Researcher: The target is nitrilotriacetate monooxygenase component B from Hyphomicrobiales, possibly just one domain of it.

Target sequence: MAADVSSVPISSTELREVLGLFATGVAIITATMEDGERIGATVSSFNSVSLDPPLVLFSIARAARAFSAWESAREFAVNILGEEQSVLSTRFSRSNTDKWAGIEPLPGEATAAPLLPRALAWLECASYAQYDGGDHVIFVGRVLSLRCRSEPEPRPLVFFKSRYRRLDPDLAIETPSREDFWLHGW

Starting minibinder: MTYEELKKLSPEELEEVLDEFMEEVVKQYKENGGKDIMSPETLEMIELLHELMDEADGDTFNIFLQYFNI

Structure prediction before any mutation:
């Protein structure tokens, strides 16, 4: 019954369940507004876009309380979270006004964006472009500065099947042979 | 819909409200020539939903994450 399947709208519940099978890291996007107010949002939509120019993306819901602030932000930082930062992730997922209470942000090297202490990595960006994504907007940032913590064994916060997870660093899968020298565009 | 009415929704009812709400947001964006100009009623609903999300936990909080922070 292929024709009947093609006319059926995609269930939002099914889409969310299937998307949950795509494991991601977790990031918090942060910015300082012109009036000095700090904003921040947890995303699992962070991804790479380009190496030259160096571009990354994330998305924000059009209905987010701080959406107009994100739309107008000229600079922001991506804070890639470590496995011990699930509480911070949850805090920045909520919309309450006290996200920043008790946080002493680090100053940026290239932007006014506040950096979250103890993140695995920080990418400071200039706003590059914004694209319609339906009920979200896709934000693209041009990376101006990047830094990561010096750690021999970084441990990221992972999001999979709607739960925070740990990555086991000692169970890496064997890399393809030298004949596969062209490792799929990475 | 009032805040107290939103608080009483089951998870399934909340998903229905959020689905319809997100469709309305996209509709207004398109009707305004690709600009994020929302009606006063939609802006009020945005505030009510975020107040509910701030108090939510468990399954209700996870529903909000899927709509707003994905």
């Amino acid at each position: 019954m292929a024709a009947d399947v093609s006319s059926v709208p995609i269930s939002s519940t099914e889409l969310r369940e299937v998307l949950g099978l795509f494991a991601t890291g977790v990031a918090i996007i942060t910015a300082t507004m012109e009036d000095g107010e700090r904003i921040g949002a947890t995303v699992s939509s962070f991804n790479s876009v380009s190496l030259d120019p160096p571009l990354v993306l994330f998305s924000i819901a059009r209905a987010a309380r701080a959406f107009s602030a994100w739309e107008s932000a000229r600079e922001f930082a991506v804070n890639i979270l470590g496995e011990e930062q699930s509480v911070l992730s949850t805090r920045f997922s909520r919309s309450n006004t006290d996200k920043w209470a008790g946080i002493e942000p680090l100053p940026g090297e290239a932007t006014a964006a506040p950096l979250l202490p103890r993140a695995l990595a920080w990418l400071e960006c200039a706003s590059y472009a914004q694209y319609d994504g339906g009920d979200h907007v896709i934000f693209v940032g041009r990376v101006l500065s990047l830094r990561c913590r010096s750690e021999p064994e970084p441990r990221p916060l992972v999001f999979f099947k709607s739960r925070y997870r740990r990555l086991d660093p000692d169970l890496a899968i064997e890399t393809p042979s030298r004949e596969d020298f062209w490792l799929h565009g990475w | 819909m009032t805040y107290e009415e939103l608080k009483k929704l089951s998870p399934e009812e909340l998903e229905e409200v959020l689905d319809e709400f997100m469709e309305e947001v996209v509709k207004q964006y398109k009707e305004n020539g690709g600009k994020d100009i929302m009606s006063p009623e939609t802006l009020e609903m945005i505030e009510l939903l975020h107040e509910l999300m701030d108090e939510a936990d468990g399954d209700t909080f996870n529903i909000f994450l899927q709509y707003f922070n994905i």

Modeller: All structures and binding changes here are computed rather than measured, and reflect how a prediction model rates each variant's interface.

Researcher: The first candidate changes the binder's M to F at position 22 and F to Y at position 68. M22 rests against target A63 and D135, and F68 against target A61, A63 and A64. Does the pair make the binder less effective?

Modeller: No, it is predicted to be more effective, and becomes the working design. F22 keeps the old contacts and adds target A61, while Y68 stays on the same alanines. Binder Y67 also gains a backbone hydrogen bond to target H136. Broad rings may cover these small, nonpolar side chains well, but neither mutation can be credited separately.

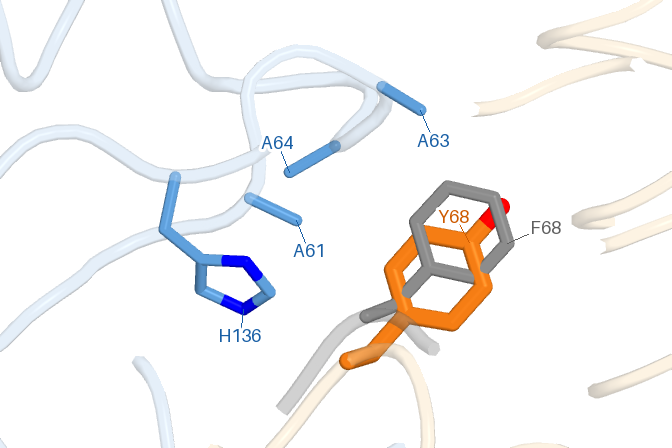
F to Y at position 68 near target A61, A63, A64 and H136, with the old side chain gray, the new one orange and target residues blue. Dashes in these pictures mark polar contacts in a single prediction; a bond that most other predictions lack is treated as absent in the text.

Researcher: Next is A to F at position 56, a loop residue whose backbone hydrogen-bonds to target R94. Is the effect on affinity positive, negative or null?

Modeller: Strongly negative in the prediction. The backbone bond survives, but the ring finds no partner, and binder I46 and E47 no longer pack against target R65. The loop may accommodate bulk poorly, though the contacts hardly explain so large a drop.

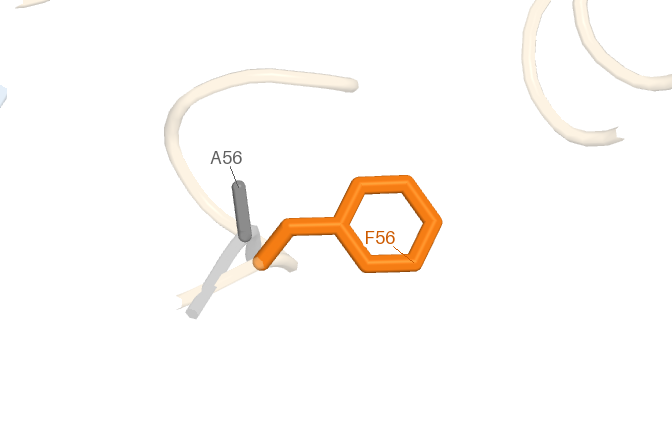
A to F at position 56, with no target residue close enough to draw.

Researcher: Take F to A at position 22 with D to E at position 54. F22 covers target A61, A63 and D135, while D54, in helix 3, hydrogen-bonds to the backbone of target R94's neighbours S95 and N96. Is affinity likely to rise or fall?

Modeller: It is predicted to fall sharply. A22 reaches only D135, E54 loses S95, and several polar links to target R16 disappear. Uncovering the alanines and lengthening a well-placed acid could both contribute.

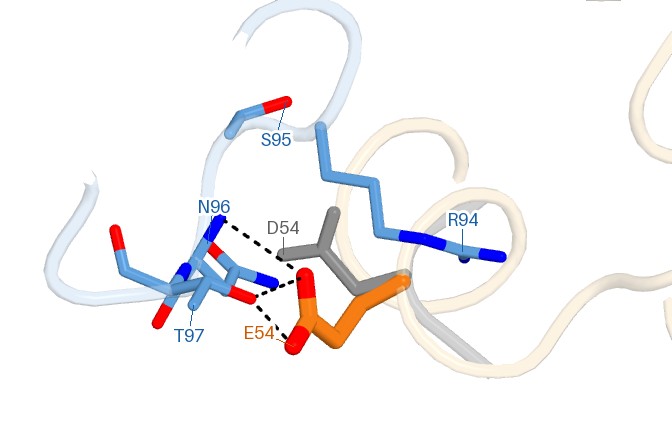
D to E at position 54 beside target R94, S95, N96 and T97.

Researcher: How does N to M at position 69 look for binding? This helix 4 asparagine hydrogen-bonds to target S93 and, through its backbone, to target S44.

Modeller: Promising: predicted binding improves, and M69 joins the working design. It gives up the S93 bond, keeps the backbone links and nestles against target T42, V43, S44 and F159. Filling this partly hydrophobic site with a flexible, nonpolar chain seems to be worth more than the lost bond.

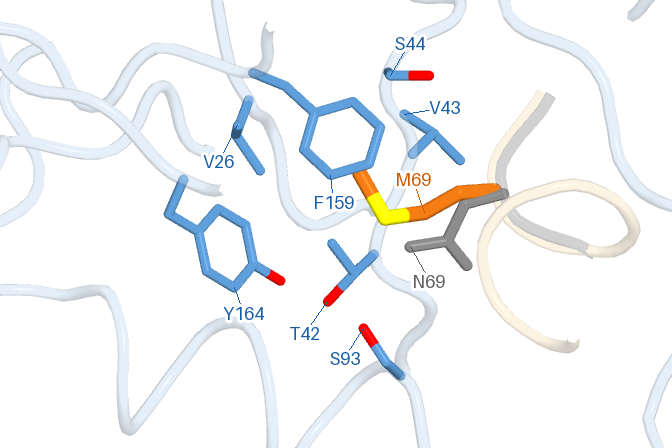
N to M at position 69 among target V26, T42, V43, S44, S93, F159 and Y164.

Researcher: Should F to H at position 21 be avoided? The phenylalanine, in helix 2, leans on target A63.

Modeller: No, it boosts predicted binding, so the working design takes H21 too. The histidine only grazes A63, and binder Y29 loses contact with target D132. These changes don't explain the gain.

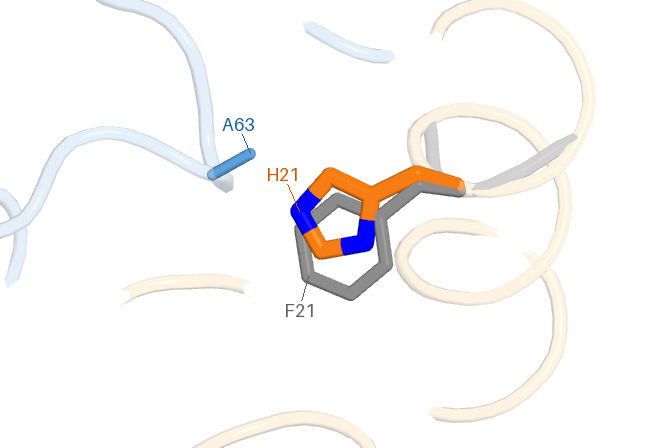
F to H at position 21 near target A63.

Researcher: With L to Q at position 65, is the binder going to bind worse? The leucine, in helix 4, sits against target F159.

Modeller: Yes, it is predicted to be far worse, with no reliable placement on the target, so new contacts can't be read. A polar amide is probably a poor substitute for leucine against an aromatic ring.

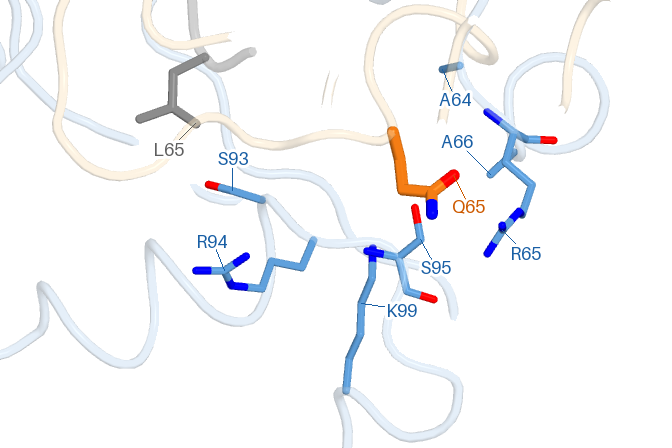
L to Q at position 65, overlaid on the earlier design's pose, with target A64, R65, A66, S93, R94, S95 and K99.

Researcher: Consider D to N at position 36. This loop aspartate forms a salt bridge with target R62, touches target F67 and lies near the like-charged target E71. Does the mutation make the binder less effective?

Modeller: No, it is predicted to be about equally effective, and D36 stays. N36 hydrogen-bonds to the side chain and backbone of R62 and still touches F67. Those bonds, plus relief from repulsion by E71, may offset the lost salt bridge.

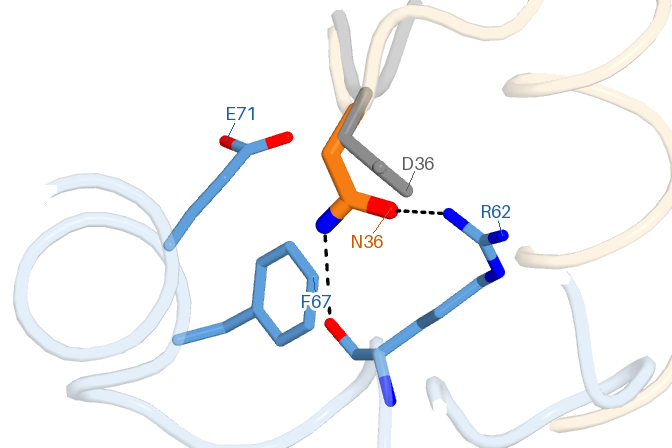
D to N at position 36 beside target R62, F67 and E71.

Researcher: What is the effect of F to L at position 61: positive, negative or null? The ring, in helix 4, lies against target T90 and R94.

Modeller: Essentially null for predicted affinity, so F61 is retained. Leucine only brushes those residues, which suggests that close aromatic packing is dispensable here.

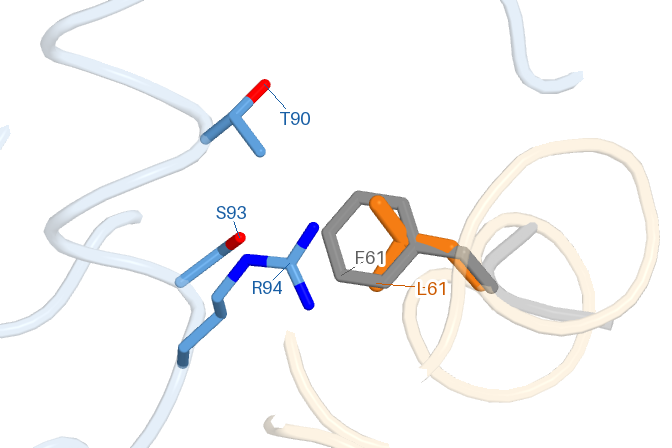
F to L at position 61 near target T90, S93 and R94.

Researcher: Assess P to D at position 11, in helix 2, where the proline has no stable contact with the target. Does affinity rise or fall?

Modeller: Likely neither; predicted affinity holds, and the working design is unchanged. Aspartate makes no lasting contact either, so the position seems to lie outside the interface.

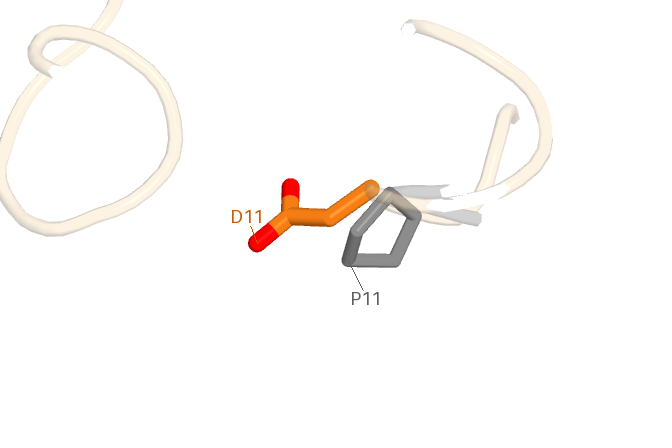
P to D at position 11, with no target residue near enough to show.

Researcher: How does E to H at position 47 look? The glutamate, in helix 3, lies along target R65 and forms a salt bridge with it.

Modeller: Unremarkable, with predicted binding about unchanged, and E47 remains. Histidine has no persistent contact with the target, so that bridge apparently contributes little, as is common for charge pairs exposed to water.

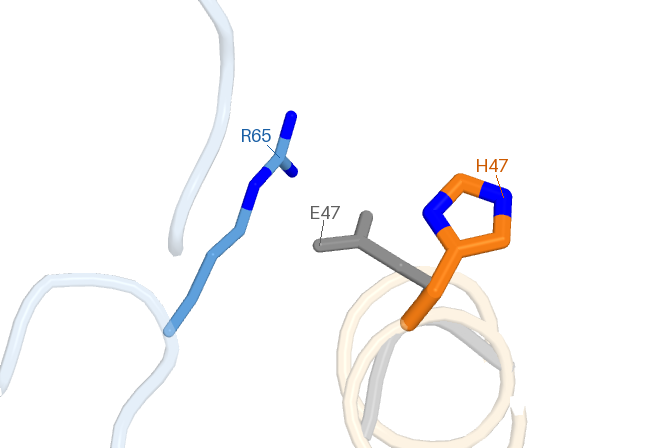
E to H at position 47 near target R65.

Researcher: Back to the ring against target T90 and R94. Should F to D at position 61 be avoided?

Modeller: Yes, predicted binding drops. D61 forms a salt bridge with R94, but the packing is gone, and binder D54 loses its backbone bond to that arginine. Since leucine is tolerated, the position probably favors nonpolar character, and the new bridge may not repay the cost of stripping water from an acid.

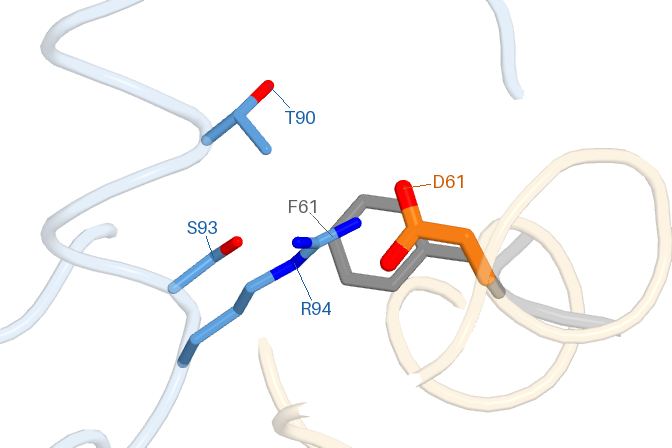
F to D at position 61 near target T90, S93 and R94.

Researcher: Is Y to A at position 29 going to bind worse? The tyrosine, in helix 2, rests on target R62.

Modeller: Yes, worse according to the prediction. Alanine still touches R62, so the contacts alone don't account for it. A ring presumably covers more of the long arginine side chain than a methyl group can.

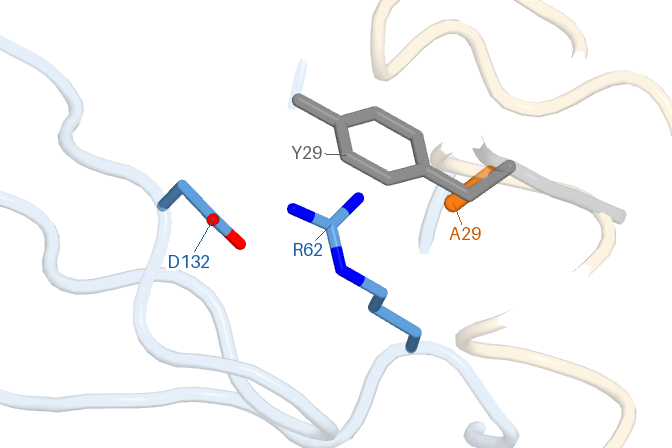
Y to A at position 29 beside target R62 and D132.

Researcher: This candidate combines Q to E at position 66 with M to Q at position 69. Q66 hydrogen-bonds to target R16 and S162, and M69 fills the site at target T42, V43, S44 and F159. Is the binder less effective?

Modeller: Yes, much less in the prediction, which finds no dependable binding arrangement. Glutamate cannot donate side-chain hydrogen bonds as glutamine does, and Q69 puts a polar group where methionine packed. Either or both could be responsible.

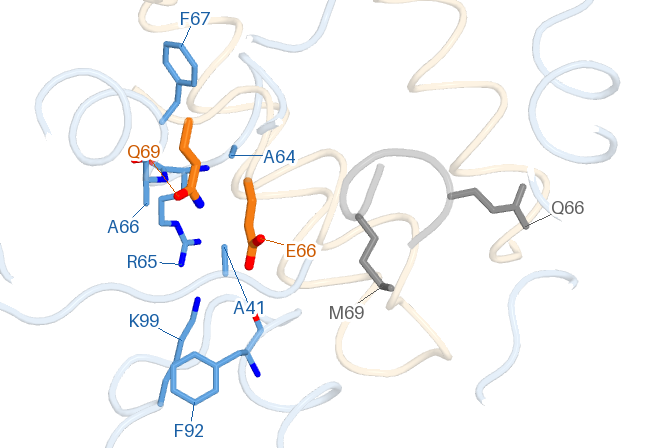
M to Q at position 69 and Q to E at position 66, overlaid on the earlier design's pose, with target A41, A64, R65, A66, F67, F92 and K99.

Researcher: Now D to N at position 36 comes with N to R at position 62. D36 pairs with target R62, and binder N62, in helix 4, touches target R163. Is the effect positive, negative or null?

Modeller: About null as modelled, so neither is kept. N36 again hydrogen-bonds to target R62. The binder's new arginine touches target S162 and R163, but brings like charges together, and binder D59 loses its salt bridge with R163. Added packing may balance the poorer electrostatics.

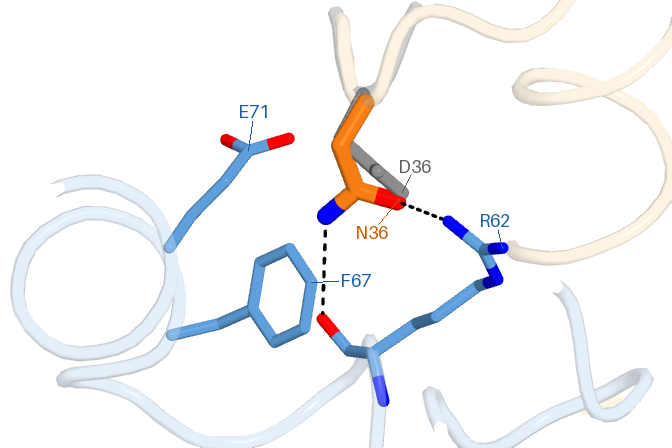
D to N at position 36 with target R62, F67 and E71.

Researcher: Assess Y to W at position 67. The tyrosine lies against target R16 and hydrogen-bonds to it, while its backbone bonds to target H136. Is affinity gained or lost?

Modeller: A loss is predicted. Tryptophan keeps the packing and the backbone bond but loses the hydrogen bond to R16. Binder Q66 also lets go of R16, and Y68 of target A61. The tyrosine hydroxyl probably matters, and the larger ring may displace its neighbours.

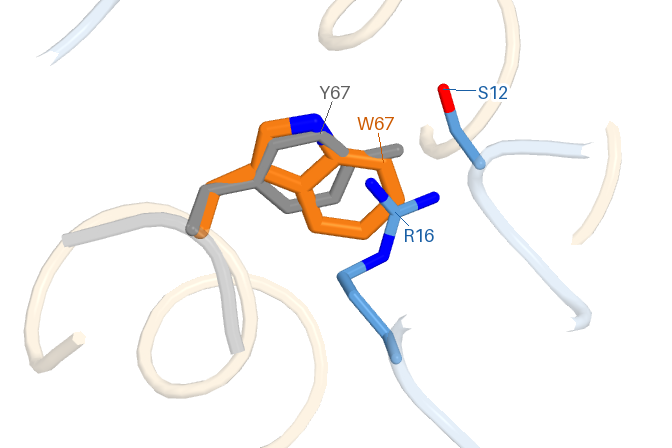
Y to W at position 67 near target S12 and R16.

Researcher: How does D to N at position 59 look, together with Y to R at position 68? D59 pairs with target R163, and Y68 covers target A61, A63 and A64.

Modeller: Very poor: predicted binding deteriorates greatly, and the binder has no trustworthy position on the target. Arginine on a nonpolar patch is a plausible cause, especially as the previous candidate with N to R at position 62 tolerates losing the D59 bridge. Still, neither mutation is tested alone.

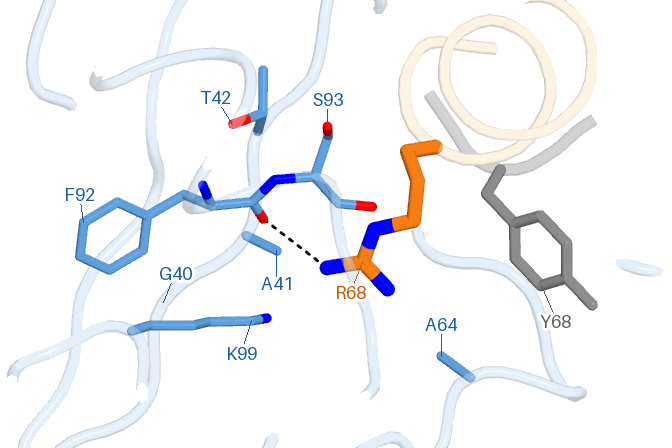
Y to R at position 68, overlaid on the earlier design's pose, with target G40, A41, T42, A64, F92, S93 and K99.

Researcher: Which design is best overall?

Modeller: The one carrying H21, F22, Y68 and M69. Its interface is modelled with confidence, and its predicted binding is far better than the starting design's.

Final sequence: MTYEELKKLSPEELEEVLDEHFEEVVKQYKENGGKDIMSPETLEMIELLHELMDEADGDTFNIFLQYYMI

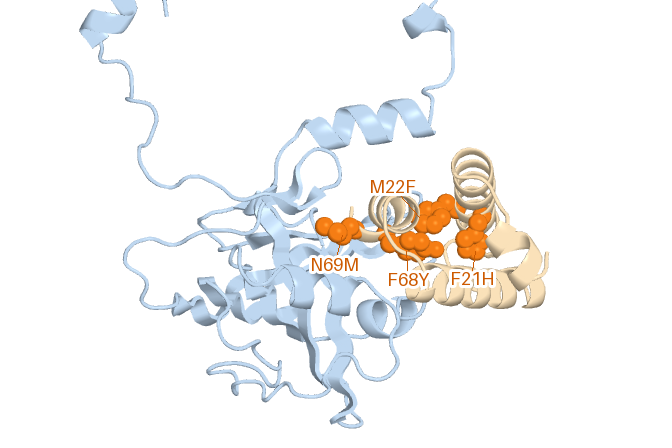
The whole final complex, with the target pale blue, the binder pale orange and side chains that differ from the start as orange spheres.

Researcher: What does this target want from a binder?

Modeller: The predictions favor nonpolar packing centred on helix 4, with binder L65 against target F159 and M69 against target T42, V43 and F159. They favor aromatic rings at binder positions 22 and 68 over the target's alanine patch, although that evidence comes from paired mutations. Position 61 does well with phenylalanine or leucine, position 29 with tyrosine, and position 21 with histidine, for unclear reasons.

Around that packing, the favored design holds target R16 with Q66 and Y67, and target R94 and S95 with hydrogen bonds from D54. The salt bridges from binder positions 36 and 47 appear replaceable. The predictions argue against glutamine at 65, aspartate at 61, alanine at 29, phenylalanine at 56 and tryptophan at 67, and less certainly against a polar residue at 69 or a charge at 68.